Side-chain swaps in a nanobody against a blue copper domain protein

The target is a blue (type 1) copper domain-containing protein from Nitrososphaerota, possibly a single domain of it.

Target sequence: MPTKVSRPGCDETDTCYIPSTITVAKGEPVVWVNEDVAFHSVTSGIYDSPTGLFDSGHMDPYQSFSFTFDESGNYDYYCTLHPWMKGQVIVE

Starting nanobody, numbered sequentially along the chain: QVQLVESGGGSVQAGGSLRLSCAASGRLDSNHIEAWFRQAPGKERENVAVIVSIGGSTYYAESVKGRFTISRDNAKNTVYLQMNSLKPEDTAVYYCAAARLTRFKAVGSDSYDYWGQGTQVTVSS

Predicted complex (target, then binder):
């Protein structure tokens, strides 16, 4: 596997998901856009422990995914392909 | 520097239509995301529609799905919001916004770098 290979330090510079934490209102669409050259996912939960709330599946470069949150809370998400890639949505 | 200018707002009766335009002056990178937001008096600003420049994917708030359409004319560097079946609750100041994309970006209301001045839309019953 290209252990992705080239990017395992992005978590130390907070550059994996940009921004790694966002705050949105209930009902507001959150859009993720993959501008990287590698494949990624946006999967609710923490690495290897998905919650099932949302999962973009495999996103090619320049693909986008959107999810709208109906309940307030903090929602962790991660990339299934790159375990160092973590993010959070805070819904208010 | 990029400047965004909205136009096309006005007053309309419920059930009517309006088309908003947002012209960008200056350079947006080929990889950017554009959106329409609205803010009603006494309420928080909310995202109603998003368009991604590459691929042309569009996303909508649930409250406007099926009634509003975001689109882009790349030659004119202009984004549009076609608003059909308007309701009094659509009354708000509408803003266009844009963000540059880099790497893997999560985009919510705090992510946008450029904002227009807003255009008033008033829907009377």
């Amino acid at each position: 596997m290209p252990t992705k290979v080239s990017r395992p330090g992005c978590d130390e510079t907070d550059t994996c998901y940009i921004p790694s934490t966002i705050t949105v209102a209930k009902g507001e669409p959150v859009v993720w856009v993959n501008e990287d050259v590698a494949f990624h996912s946006v999967t609710s939960g923490i690495y290897d422990s998905p919650t099932g709330l949302f999962d973009s599946g495999h996103m090619d470069p320049y693909q986008s995914f959107s999810f709208t949150f109906d309940e307030s809370g903090n929602y962790d998400y991660y990339c299934t392909l790159h375990p160092w890639m973590k993010g959070q949505v805070i819904v208010e | 520097q990029v400047q965004l200018v909205e136009s096309g707002g006005g007053s309309v009766q419920a059930g009517g239509s309006l088309r908003l335009s947002c012209a960008a002056s200056g350079r947006l990178d080929s990889n950017h995301i554009e959106a329409w937001f609205r803010q009603a008096p006494g309420k928080e600003r909310e995202n109603v529609a998003v368009i991604v420049s590459i691929g042309g994917s569009t996303y909508y708030a649930e409250s406007v799905k099926g009634r509003f359409t975001i689109s882009r004319d790349n030659a004119k560097n202009t984004v549009y919001l076609q608003m059909n079946s308007l309701k009094p609750e659509d009354t708000a100041v509408y803003y266009c916004a844009a963000a540059r994309l880099t790497r893997f970006k999560a985009v919510g209301s705090d992510s946008y770098d450029y904002w227009g001045q807003g255009t008033q839309v008033t829907v009377s019953s």

All structures and binding effects here are model predictions, and experiments might show something different.

What does A106V do to the starting design, the first baseline? Ala106 in the binder's CDR3 loop makes a backbone hydrogen bond with target Ile18 and rests against Trp32. The swap is strongly favored by the calculation, and this mutant becomes the baseline. Valine keeps both contacts and also packs against target Ile18 and Ile22, so its extra methyl groups probably fill a hydrophobic space that alanine leaves open.

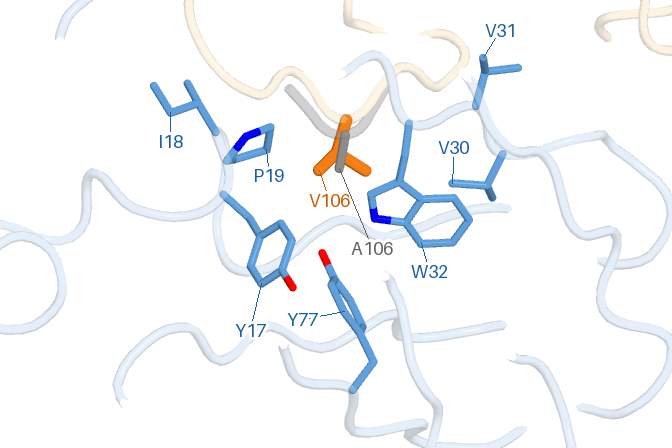
A106V, with the old side chain in gray, the new one in orange and target residues, including Ile18 and Trp32, in blue. The close-ups each come from a single predicted structure, whose polar contacts are dashed; some don't hold up in repeat predictions, and the text doesn't count them.

How does V106W fare at the same spot? The binder's Val106 sits among target Ile18, Ile22 and Trp32. Tryptophan is predicted to be very harmful, so valine stays. The mutant cannot be placed reliably on the target, which suggests that the space fits a small branched group but not a double ring.

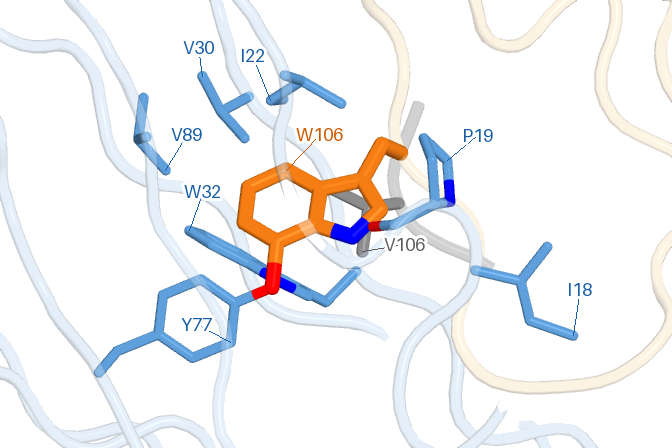
V106W with target Ile18, Pro19, Ile22, Trp32 and Tyr77.

What about K105L, one position earlier? The binder's Lys105 hydrogen-bonds to target Val33, backbone to backbone. The calculation strongly disfavors leucine, and the baseline stands. No dependable binding arrangement emerges. Leucine could make the same backbone bond, so the contacts do not explain this, though the position may need a long, positively charged side chain.

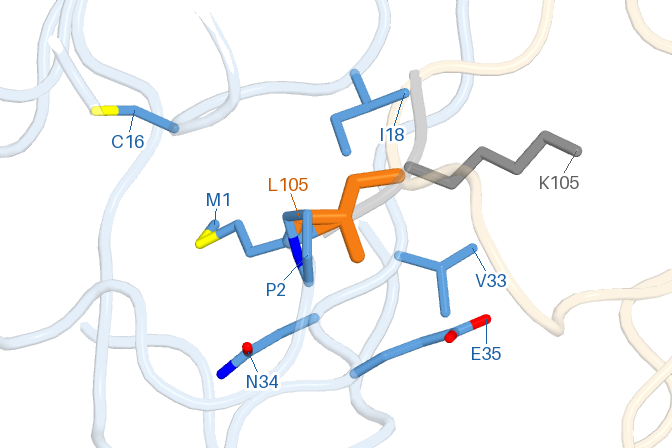
K105L with target Cys16, Ile18, Val33 and Glu35.

What happens when I54R and K105R are made together? The binder's Ile54, in CDR2, leans on target Tyr62, while Lys105 has its backbone bond to Val33. The pair is predicted to be helpful, and both swaps enter the baseline. The old contacts survive, and Arg54 adds a hydrogen bond to target Tyr62, while Arg105 lies against Ile18 and bonds to its backbone. Arginine's reach and hydrogen-bond donors plausibly suit both sites, but neither swap can be credited alone.

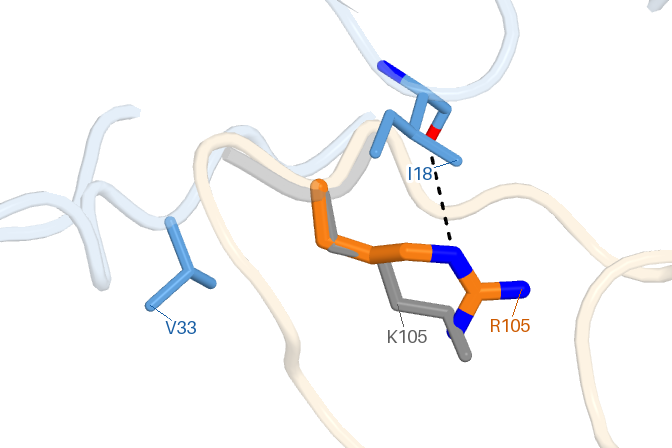
K105R with target Ile18 and Val33.

How does the binder respond to T102D with V107A? In CDR3, Thr102 only grazes target Ile18 and Glu35, and Val107 makes a backbone bond with target Val31. This mutant is disfavored by the calculation and is set aside. Those contacts persist, but the binder's CDR2 loses hydrogen bonds to target Tyr62 and Ser64. A negative charge near Glu35 or the smaller side chain at 107 could be responsible.

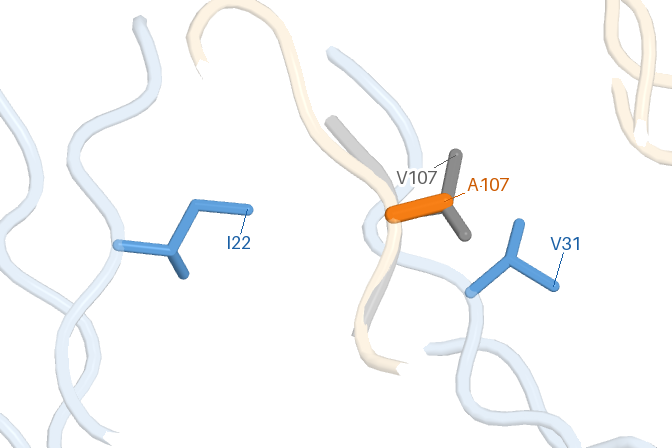
V107A with target Ile22 and Val31.

What does N31K change in CDR1? The binder's Asn31 touches target Glu35 and hydrogen-bonds to it. The swap is predicted to be harmless but no real help, so asparagine is kept. Lysine hardly reaches Glu35, and binder Arg54 loses its hydrogen bond to Tyr62. Opposite charges do not guarantee a salt bridge, and the Asn31 bond appears dispensable.

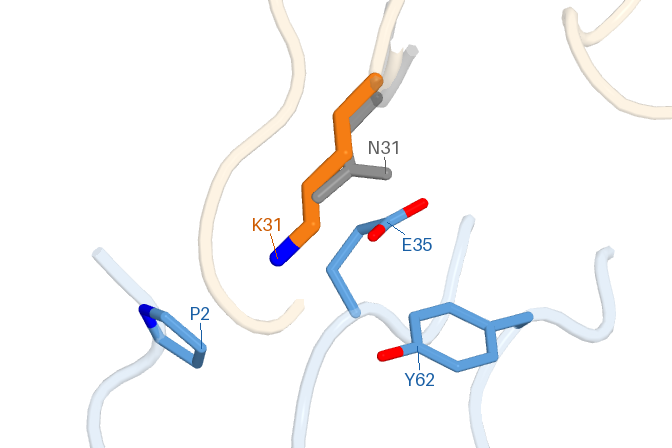
N31K with target Pro2, Glu35 and Tyr62.

What is the effect of L101G? Leu101, in the binder's CDR3, covers target Val33 and Glu35. Glycine is strongly disfavored by the calculation and is not adopted. It leaves Val33 and only brushes Glu35, while binder Asn31 and Ile33 also lose contacts. The likely costs are lost nonpolar packing and a floppier loop.

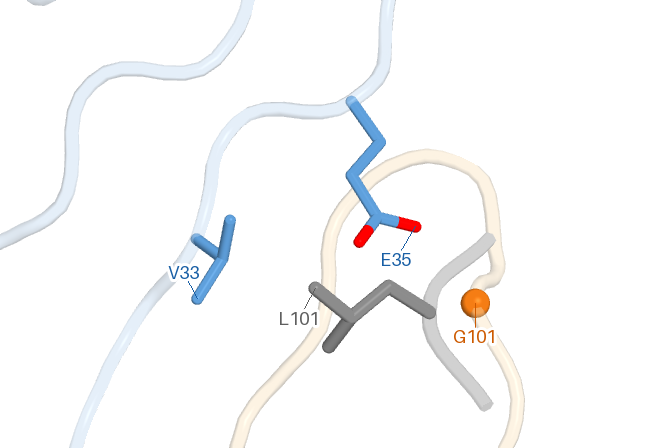
L101G with target Val33 and Glu35.

How do F104V and V107W work as a pair? The binder's Phe104 nestles among target Tyr17, Trp32, Val33, Asn34, His40, Val42 and Met59, with a backbone bond to Ile18. Its Val107 bonds to the backbone of target Val31. Together the swaps are predicted to be very harmful, and neither is kept. The model finds no convincing placement, perhaps because valine underfills the pocket, tryptophan crowds position 107, or both.

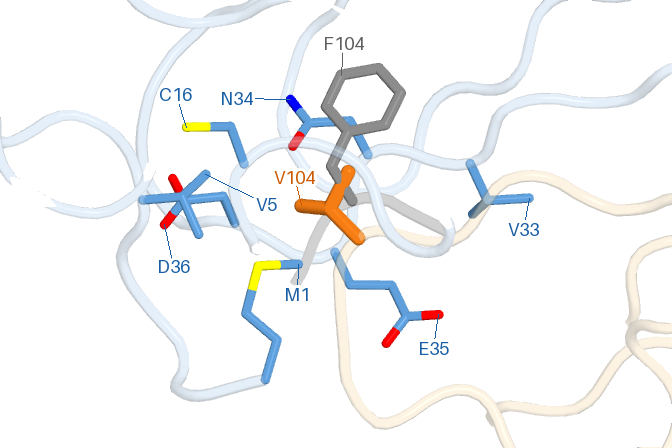
F104V with target Cys16, Val33, Asn34 and Glu35.

What does R54F do in CDR2? The binder's Arg54 lies against target Tyr62 and hydrogen-bonds to it. The calculation disfavors this swap, so arginine remains. Phenylalanine might have stacked on the tyrosine, yet it makes no lasting target contact, and binder Ser57 and Tyr59 lose hydrogen bonds to Ser64. A flexible polar side chain seems to suit this site better than a rigid nonpolar ring.

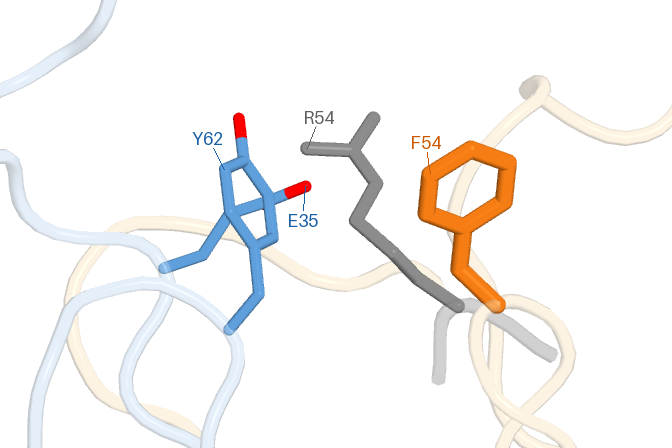
R54F with target Glu35 and Tyr62.

What follows from G108M? Gly108 of the binder's CDR3 passes lightly over target Ile22, Val24 and Glu28. Methionine is predicted to be very harmful, leaving the baseline unchanged. The mutant has no trustworthy modelled position on the target. There may be no room for a large side chain, or the loop may need a backbone bend that comes easily only to glycine.

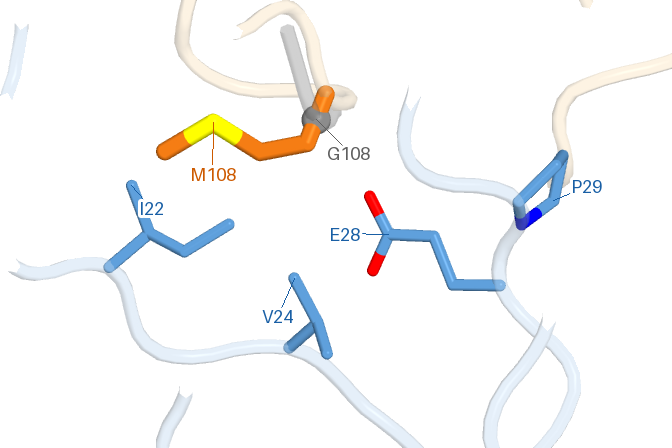
G108M with target Ile22, Val24, Glu28 and Pro29.

How does V52M compare with the baseline? The binder's Val52, in CDR2, rests on target Val33. The mutant is strongly disfavored by the calculation and is dropped. Methionine still touches Val33 and extends to target Ser64, but binder Asn31, Ile33 and Arg54 each give up a contact. The longer side chain may push its neighbors out of place.

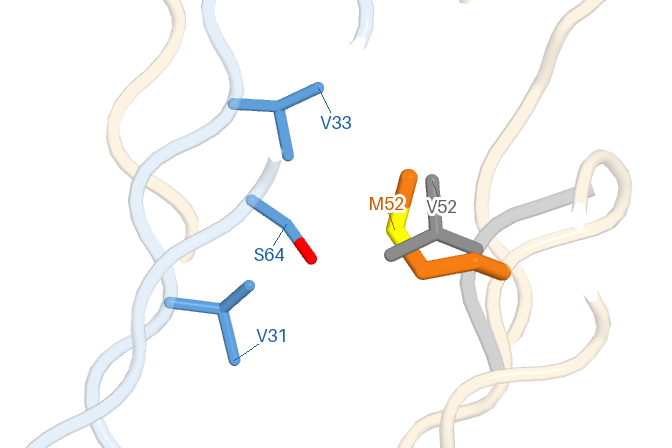
V52M with target Val31, Val33 and Ser64.

And L101M? The binder's Leu101 lies across target Val33 and Glu35. This swap is predicted to be very helpful and joins the baseline. Methionine touches the same residues, but its surroundings adjust: binder Ile33 moves from target Val31 to Val33, and framework Asn47 engages Glu28, while some CDR2 hydrogen bonds to Tyr62 and Ser64 disappear. An unbranched chain may let the interface settle better, although the contacts alone do not account for so large a gain.

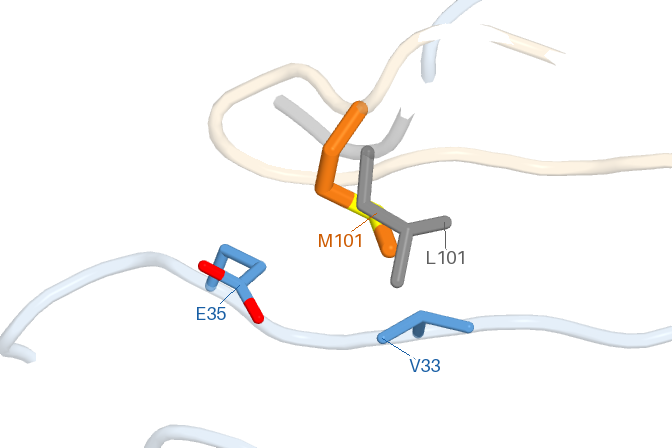
L101M with target Val33 and Glu35.

What comes of R105K together with D110N? The binder's Arg105 bonds to the backbones of target Ile18 and Val33, and Asp110 has only a glancing contact with Thr23. The calculation strongly disfavors the pair, and both are discarded. Lysine keeps only the Val33 bond, Asn110 has no stable contact, and binder Ser109 lets go of target Thr23 and Ala25. This fits a useful role for Arg105, but removing the charge at 110 could matter as well.

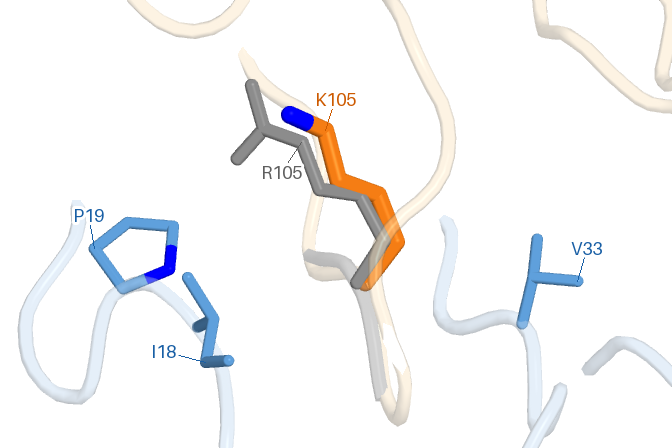
R105K with target Ile18, Pro19 and Val33.

What if I33Y is combined with V107T? The binder's Ile33, in CDR1, touches target Val33, and Val107 now packs against target Val31 as well as bonding to its backbone. The combination is predicted to be very harmful and is not carried forward. The model cannot settle on a complex. Both swaps bring a hydroxyl to a nonpolar contact, and tyrosine adds bulk, so either could be the cause.

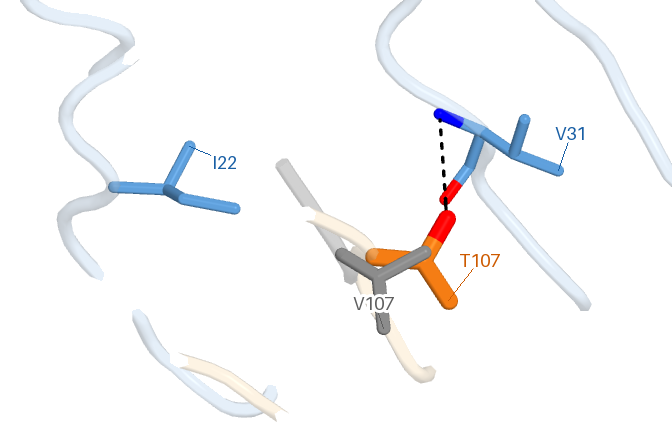
V107T with target Ile22 and Val31.

How does M101I fare alongside F104M? The binder's Met101 covers target Val33 and Glu35, and Phe104 occupies the pocket around Tyr17 and Trp32. This mutant is strongly disfavored by the calculation, so the baseline holds. Ile101 keeps the same partners, but Met104 misses target Val33, Val42 and Met59. The baseline's salt bridges from binder Arg54 to Glu35 and from Arg103 to Asp36 also vanish. An underfilled pocket is a plausible reason, though isoleucine's branching may contribute.

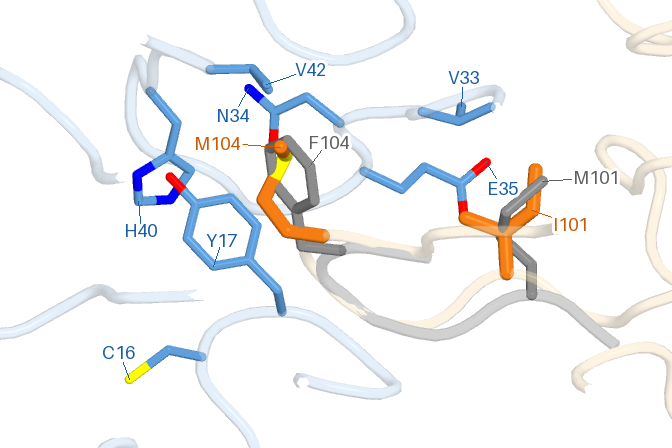
F104M and M101I with target Tyr17, Val33, Glu35, His40 and Val42.

What do M101W and V107F do together? The binder's Met101 sits on target Val33 and Glu35, and Val107 sits on Val31. These swaps are predicted to be very harmful, and neither is retained. No reliable complex is obtained. Rigid rings may be too bulky where CDR3 lies close to the target's strand, but the two effects cannot be separated.

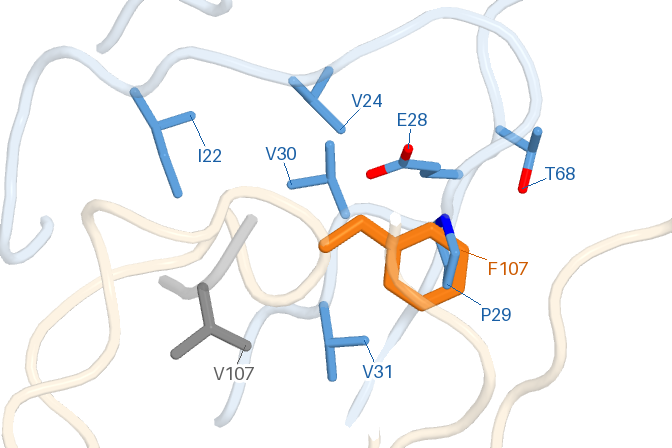
V107F laid onto the baseline's pose, with target Ile22, Val24, Pro29 and Val31.

What about V107L on its own? The binder's Val107 meets target Val31 through both backbone and side chain. Leucine is strongly disfavored by the calculation, so valine stays. Both contacts remain, yet binder Ser109 loses its bonds to target Thr23 and Ala25. The longer side chain may displace the following stretch of loop, and valine's branching near the backbone may better support an extended strand.

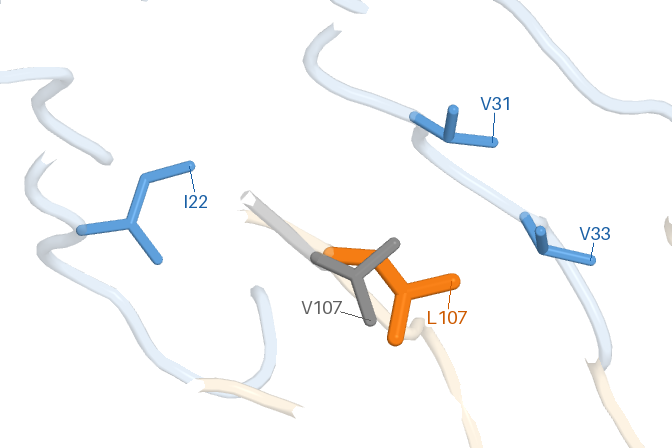
V107L with target Ile22, Val31 and Val33.

What results from T102Q with S109N? The binder's Thr102 now rests against target Ile18, while Ser109 hydrogen-bonds to Glu28 and to the backbones of Thr23 and Ala25. The pair is predicted to be very harmful and is left out. Gln102 still touches Ile18, but Asn109 contacts only Glu28. Serine's small size probably lets the loop lie close to that target strand, although a cost from glutamine cannot be excluded.

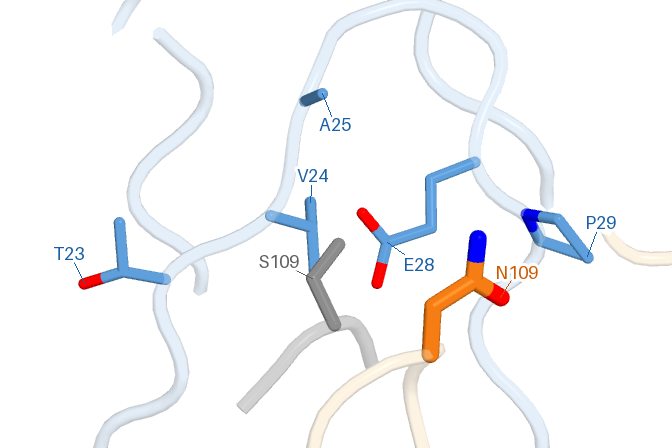
S109N with target Thr23, Ala25 and Glu28.

What difference does S111G make? The binder's Ser111, in CDR3, lies against target Ile22. The swap is predicted to be harmless, with no clear benefit, and serine is kept. Glycine only skims Ile22 and binder Arg54 loses its salt bridge, while framework Ala61 and Glu62 gain contacts with target Glu28 and Gly27. The serine contact seems minor, or these changes offset one another.

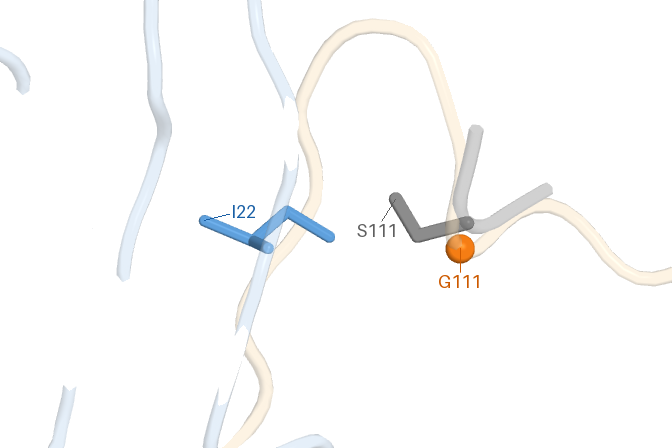
S111G with target Ile22.

The best design overall carries I54R, L101M, K105R and A106V. The calculation strongly favors it over the start and models its interface with confidence.

Final sequence: QVQLVESGGGSVQAGGSLRLSCAASGRLDSNHIEAWFRQAPGKERENVAVIVSRGGSTYYAESVKGRFTISRDNAKNTVYLQMNSLKPEDTAVYYCAAARMTRFRVVGSDSYDYWGQGTQVTVSS

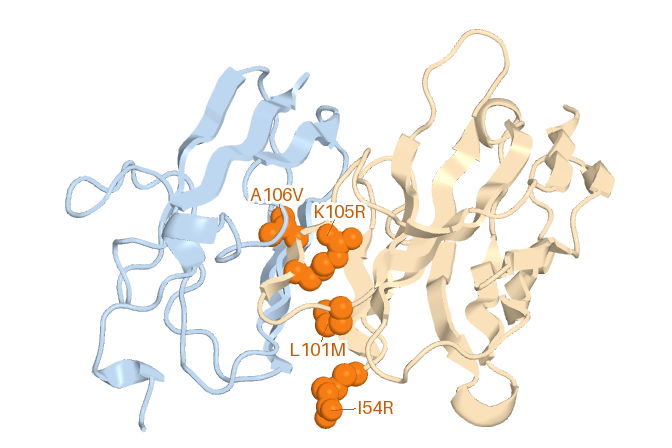
The final complex, with the target in pale blue, the binder in pale orange and side chains that differ from the start as orange spheres.

So what does this target want from a binder? The predictions favor a CDR3 that makes backbone hydrogen bonds with target Ile18, Thr23, Val31, Val33, Glu35 and Asp36, and carries closely fitting nonpolar side chains. The clearest gains come from valine at binder position 106, among target Ile18, Ile22 and Trp32, and methionine at 101, over Val33 and Glu35. Val107 and Gly108 are best kept. Phe104 in its pocket and Ser109 beside the target strand also look important, though each was changed only alongside another swap.

Around that core, the predictions favor a compact valine at binder position 52 and arginines at 54 and 105, which reach target Glu35 and the Ile18 backbone. Positions 31 and 111 appear more forgiving. They disfavor extra bulk at 52, 107 or 108, tryptophan at 106, glycine at 101, and trading the positive side chains at 54 and 105 for phenylalanine and leucine, respectively.